# Rubrerythrin-domain minibinder: swap-by-swap notes

The target is the rubrerythrin diiron-binding domain-containing protein from a Deltaproteobacteria bacterium.

Target sequence: MKSIFRKLAKKHASKIEAGSSELEALEMGIEFESAAIKYYEDHLKRAEKPLECKFVEHLVEEEREHRKILENLKYYYTDPEGWLMEKGRAGLDGA

Starting binder, a 79-residue minibinder: SLKARVEALLRAFQAGEMSPEDTADSIRIAINEGGVEEENIVDFMIDVLKDFPGDFEINKIMLPALMPLLDEAEARANQ

Computed backbone of the complex, before any changes:
């Protein structure tokens, strides 16, 4: 499992050297979070103790929230008008 | 406090002063010495993690520390 993250780090280091952008940095972060989520979800399938499951489920939820933040930033970077329109709808629902 | 002690260990790891394995072992020892009951271990660890949000390297340390703690607490409960 550790090697997945080392492979991702090498892949993204190569991309940065060839050329970099804020969009590529966000995509790298989202890929890292997705790999972390998979790592913990695979652990959860093998977990036997209720307390172990409780902790690993917390870790999965934490990584999903972090990925959502990155995806939202990517959305804003790539389509700020669409992002603002969706924030307007969410505000009408919350208000 | 026990939370401050565990967080100091995690910060030493972040500073490169401790290996992942030594950090996990030291946290396990600290929690055992602090007398945290089995039923409260996960809530305590989650509370610590609130100060390190989204830090995958910290999470990788906390998970290996958990299993020995649960095994040891289960063994004590069966005495």

Every structure and every binding outcome on this page is computed; none of it has been measured.

## 1. V42L, L49W, L66F

In terms of binding the target, V42L, L49W and L66F together presumably make the binder far inferior to the starting design. V42 and L49 sit on the binder's helix 3 and L66 on its helix 4. Before the swaps, V42 lies against L51, K54 and F55 of the target, L49 against F55, and L66 against E52 and F55. Afterwards the model settles on no trustworthy pose, so the new side chains have no contacts to read. All three swaps add bulk around the target's F55, and crowding there is a likely reason, though this step can't say which swap matters most. None is kept.

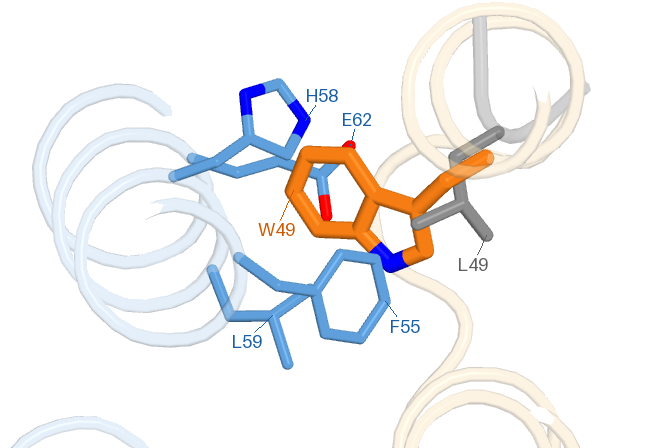
The L49W swap laid onto the earlier design's pose, with the old side chain in gray, the new one in orange and target residues F55, H58, L59 and E62 in blue. In every panel, a dashed line is a polar contact in that particular model; only those that persist from model to model count as bonds in the text.

## 2. P53M

Looking at P53M, the predicted binding verdict is strongly unfavorable. P53 is in the loop between the binder's helices 3 and 4, where it only grazes the target's E62. Little direct contact is at stake, yet the model loses confidence in the whole pose once methionine is there. Proline is rigid and methionine flexible, so the loop may hold the two helices less firmly after the swap. That is an inference, since the contacts alone don't account for so large a drop. The starting design remains the best design so far.

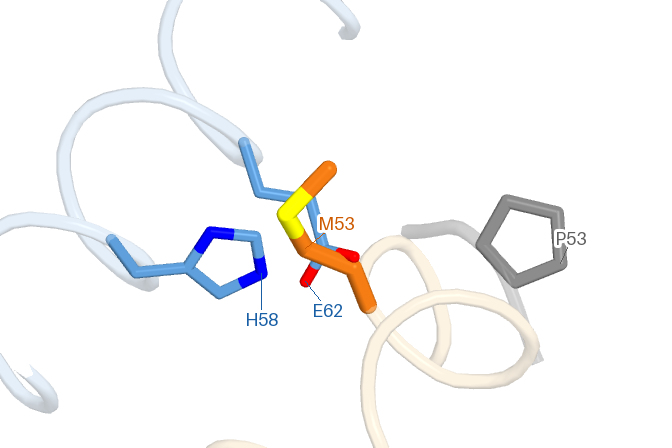
P53M laid onto the earlier design's pose, with target residues E62 and H58.

## 3. N59F

Here's the takeaway for N59F: binding is predicted to deteriorate. N59, on helix 4 of the binder, rests on the target's L59 and hydrogen-bonds to E62 and E63. Phenylalanine could still offer a greasy surface to L59, but its side chain can't form those hydrogen bonds. Losing a polar partner beside two acidic residues probably explains the result, although the variant has no reliable pose to check this against. N59 stays.

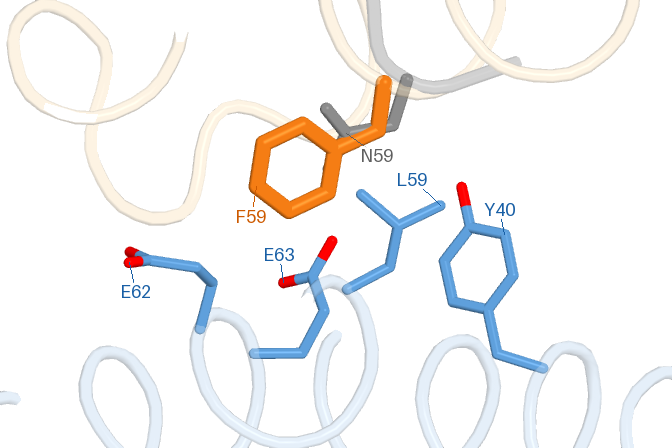
N59F beside target residues Y40, L59, E62 and E63.

## 4. L66F

With L66F, the binder is expected to bind less tightly than the best design so far. This is one of the swaps from step 1, now on its own. L66 of the binder packs against the target's E52 and F55, and with phenylalanine the model no longer gives a dependable pose. Both side chains are hydrophobic, so size and shape are the likelier problem: the flat ring is larger than leucine and may not fit. The loss is smaller than in step 1, so L66F need not account for all of that one. Leucine is retained.

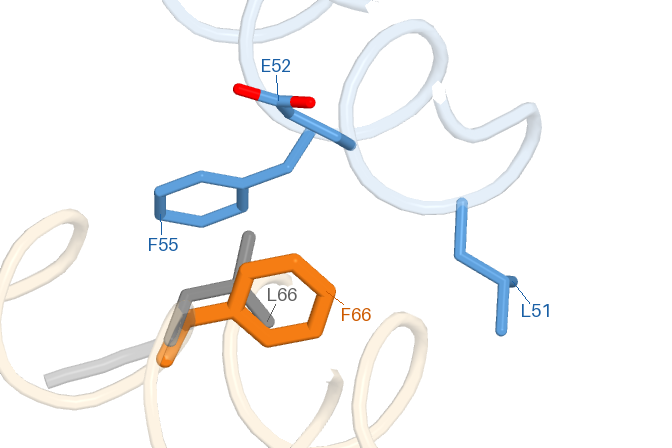
L66F laid onto the earlier design's pose, with target residues L51, E52 and F55.

## 5. L66K

Change: L66K. Effect on the binder's predicted hold on the target: much looser. The position is the same as in step 4, but the new side chain is long and positively charged. It could in principle attract the target's E52, yet the pose is again unreliable and the predicted loss is larger than with phenylalanine. The likely reason is that a charged group is a poor replacement for leucine against the aromatic F55. L66 stays as leucine.

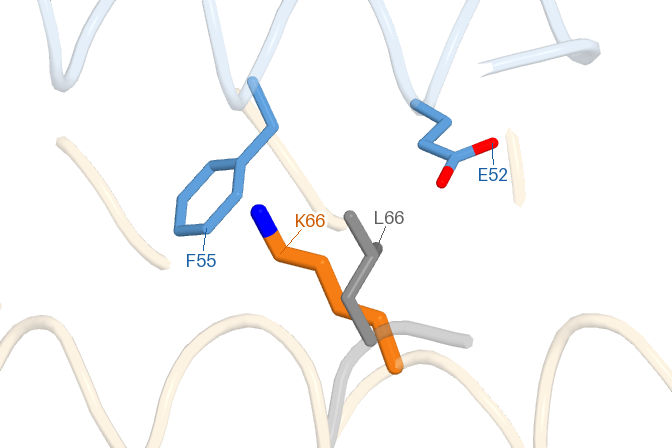
L66K laid onto the earlier design's pose, with target residues E52 and F55.

## 6. D55S

In terms of binding the target, D55S presumably makes the binder superior to the best design so far. D55 is in the loop just ahead of the binder's helix 4, and neither the aspartate nor the serine has a steady contact with the target. The one recorded change is at L63 on helix 4, which now touches the target's V56 instead of Y40. The swap removes a negative charge from a binder facing several acidic target residues, which may help a little, but the contacts don't really explain the gain. D55S is carried forward.

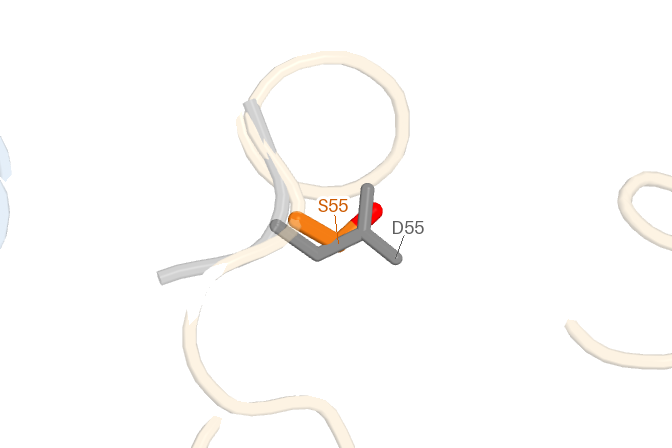
D55S in the binder's loop, with no target residue close enough to be drawn.

## 7. M67P

Looking at M67P, the predicted binding verdict is favorable. M67, on helix 4, packs against the target's K49 and E52, and proline keeps only a faint touch on E52. Contacts shift nearby: N59 gains a hydrogen bond to Y40, L63 returns to Y40 and drops V56, L66 picks up E52, and F56 lets go of F5. Proline is usually awkward within a helix, so the result is a surprise. One possible reason is that the smaller side chain lets its neighbors settle better, but the mixed contacts don't prove it. M67P joins D55S in the best design so far.

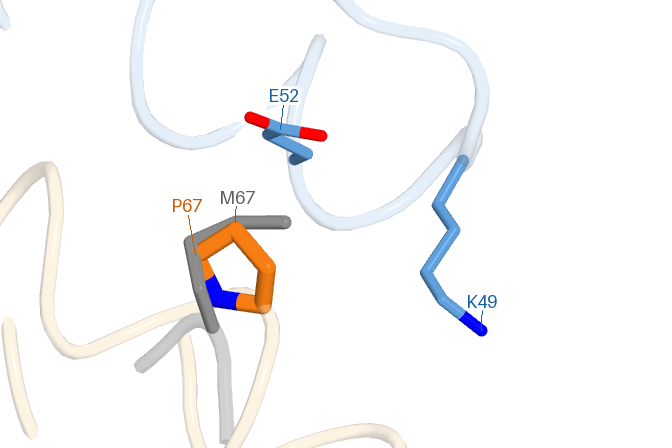
M67P beside target residues K49 and E52.

## 8. I46L, M62Q, D71G

Here's the takeaway for I46L, M62Q and D71G: predicted binding deteriorates badly. I46 on helix 3 of the binder packs against the target's F55 and H58, M62 on helix 4 against F55, and D71, also on helix 4, forms a salt bridge with K49. The variant has no pose worth reading. I46L is a mild change of shape, whereas M62Q puts a polar group against an aromatic ring and D71G removes a charge that has a partner. Those last two look the more harmful on chemistry, but the trio was never separated. All three are dropped.

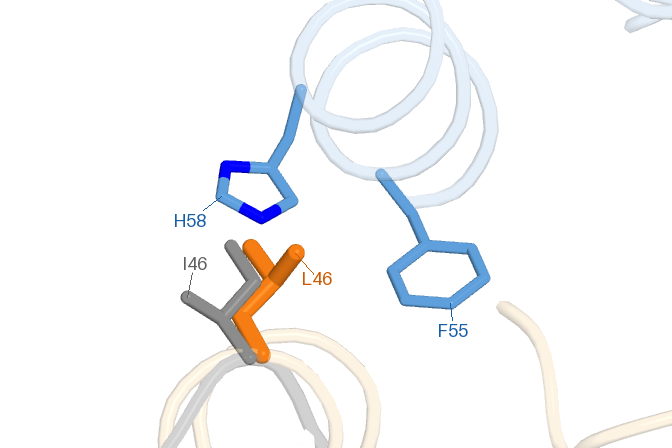
The I46L swap laid onto the earlier design's pose, with target residues F55 and H58.

## 9. A4E, R11K, P64A

With A4E, R11K and P64A, the binder is expected to bind more tightly than the best design so far. A4 and R11 are on the binder's helix 1 and P64 is on helix 4, and none of them steadily contacts the target before or after. Around them, L63 regains V56, while N59 no longer packs on Y40. Replacing proline with alanine generally suits a helix, so a steadier helix 4 is one plausible source of the gain. The contacts don't settle it, and the three swaps can't be told apart. All three are carried forward.

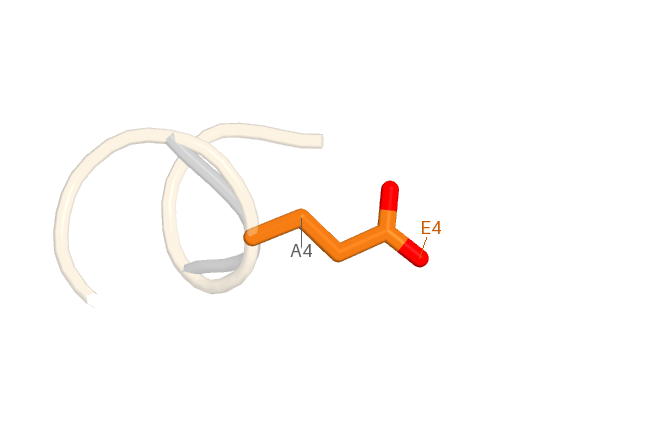
The A4E swap, with the old binder laid onto the new pose and no target residue close enough to be drawn.

## 10. E38L

Change: E38L. Effect on the binder's predicted hold on the target: neither tighter nor looser. E38, on helix 3, packs against the target's L51, and the leucine does the same. The binder's E74 also gains a packing contact with K49. Leucine is the more natural partner for another leucine, but the glutamate had no charged partner on the target to lose, so the swap changes little either way. E38 is kept.

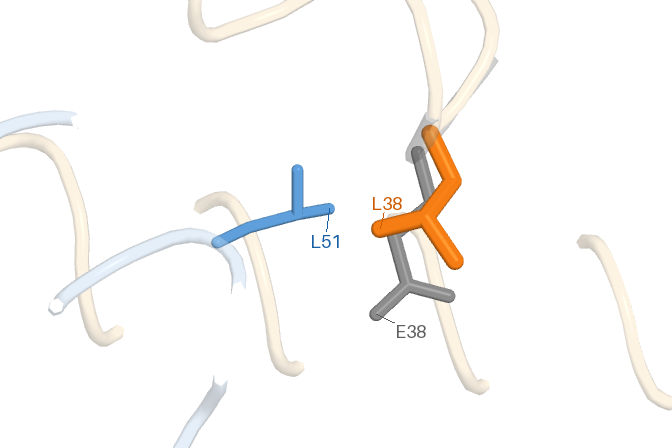
E38L beside target residue L51.

## 11. F56G, N59L, P67Q

In terms of binding the target, F56G, N59L and P67Q together presumably make the binder far inferior to the best design so far. All three positions are on helix 4. F56 of the binder packs among the target's F5, A36, Y39 and Y40, N59 hydrogen-bonds to Y40 and rests on L59, and P67 just brushes E52. No credible pose survives. Glycine has no side chain to fill that largely aromatic patch, and leucine can't replace the hydrogen bond, so either could plausibly do damage. The share of each swap is unknown, and none is kept.

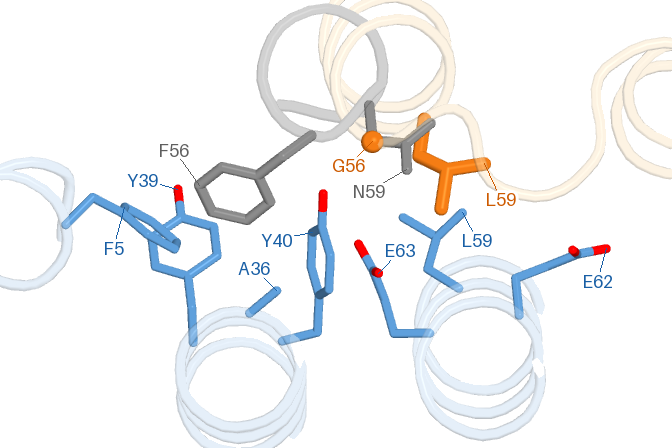
The F56G and N59L swaps, with target residues F5, A36, Y39, Y40, L59, E62 and E63.

## 12. L49I, F56Y, L63Y

Looking at L49I, F56Y and L63Y, the predicted binding verdict is strongly unfavorable. I49 on helix 3 still packs on the target's F55. On helix 4, Y63 keeps H43, F55 and V56 and adds E52, including a hydrogen bond. Y56 fares differently: it leaves F5, A36, Y39 and Y40 and touches only F32. N59 trades its hydrogen bond to Y40 for one to E62, and K60 loses Y39. The added hydroxyl on residue 56 may sit poorly where a plain ring did well, though the swaps came as a group. The best design so far is unchanged.

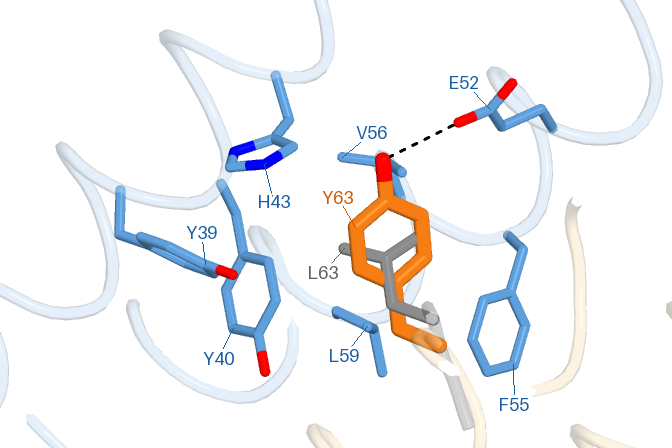
The L63Y swap, with target residues Y39, Y40, H43, E52, F55, V56 and L59.

## 13. D43E, L63F, D71S

Here's the takeaway for D43E, L63F and D71S: predicted binding deteriorates sharply. D43 on helix 3 of the binder has a salt bridge with the target's K54, and the longer glutamate loses it. D71 on helix 4 has one with K49, which serine reduces to a hydrogen bond. F63 keeps L63's contacts with H43, F55 and V56. Elsewhere, N59 loses Y40, K60 loses Y39 and L70 loses K49. Weaker charge pairing with the two lysines is a reasonable explanation, but this step alone can't separate it from L63F. None of the three is adopted.

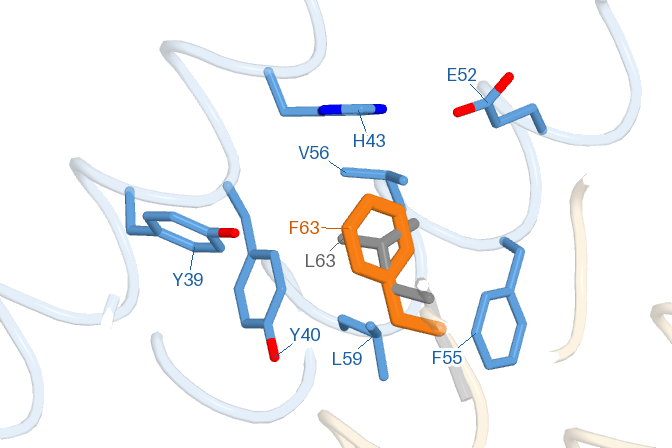
The L63F swap within this trio, with target residues Y39, Y40, H43, E52, F55, V56 and L59.

## 14. L63F

With L63F alone, the binder is expected to bind less tightly than the best design so far. F63 keeps the target's H43, F55 and V56 and even adds Y40, but the hydrogen bond between the binder's N59 and Y40 disappears. The bulkier ring may be crowding out that bond. The loss is smaller than in step 13, which suggests that D43E, D71S or both add to the damage there. Leucine stays at 63.

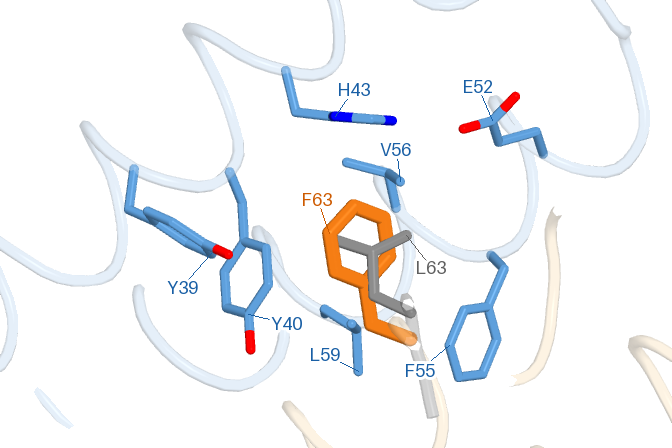
L63F on its own, with target residues Y39, Y40, H43, E52, F55, V56 and L59.

## 15. L49F

Change: L49F. Effect on the binder's predicted hold on the target: much looser. On paper the contacts look richer, since F49 on helix 3 still packs on the target's F55 and adds L59, while N59 gains packing on Y40. The prediction is much worse all the same. Phenylalanine is larger than leucine, so strain from squeezing it in is a fair guess, but the contact list doesn't show it. L49 remains.

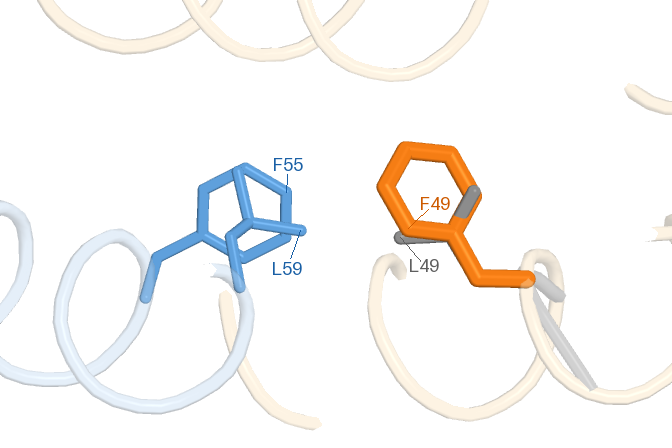
L49F beside target residues F55 and L59.

## 16. M45A

In terms of binding the target, M45A presumably leaves the binder on par with the best design so far. M45, on helix 3, packs against the target's F55, and the much smaller alanine still reaches it. The only recorded loss is L63's contact with V56. F55 has many other binder residues around it, which may be why trimming this one costs so little. M45 is kept.

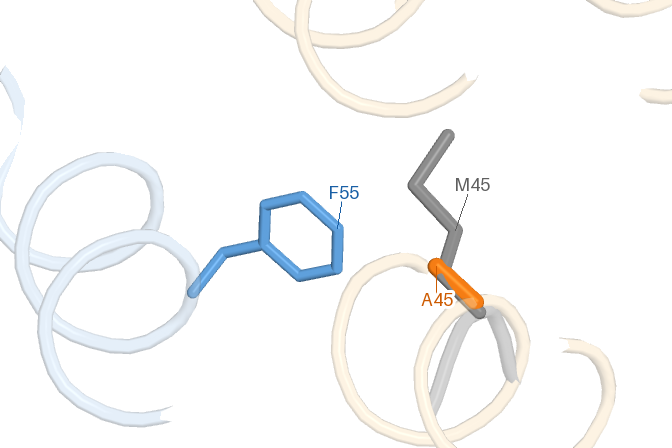
M45A beside target residue F55.

## The final design

The best design overall is the one reached at step 9, carrying D55S, M67P, A4E, R11K and P64A. It is predicted to bind far better than the starting design, with a confidently modelled interface.

Final binder sequence: SLKERVEALLKAFQAGEMSPEDTADSIRIAINEGGVEEENIVDFMIDVLKDFPGSFEINKIMLAALPPLLDEAEARANQ

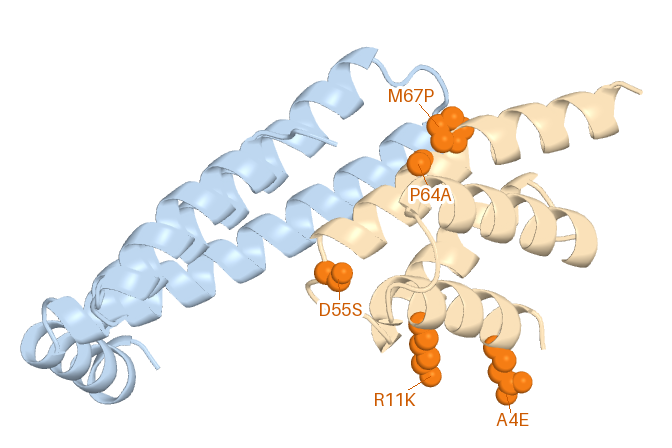
The whole final complex, with the target in pale blue, the binder in pale orange and the side chains that differ from the start as orange spheres.

## What this target wants from a binder

The predictions favor two binder helices, 3 and 4, closing around the target's F55. Positions 42, 46, 49, 62, 63 and 66 want hydrophobic side chains of moderate size. The evidence is firmest for leucine at 49, 63 and 66, where phenylalanine alone is predicted to hurt; lysine at 66 is worse still. Positions 42, 46 and 62 were only changed in groups, so their exact preferences remain open. Position 45 tolerates either methionine or alanine.

At 56, phenylalanine suits the patch formed by F5, A36, Y39 and Y40, though both of its replacements came with other swaps. At 59, asparagine offers polar contacts that phenylalanine can't. Aspartates at 43 and 71 pair with K54 and K49, and the predictions lean toward keeping them, again from grouped swaps. Position 38 accepts glutamate or leucine.

Away from the main contacts, the predictions favor proline at 53, serine at 55 and proline over methionine at 67. The things to avoid are extra bulk near F55, a charge at 66 and a flexible residue at 53. A longer contact list is no guarantee either: L49F gains contacts and is still predicted to bind much less well.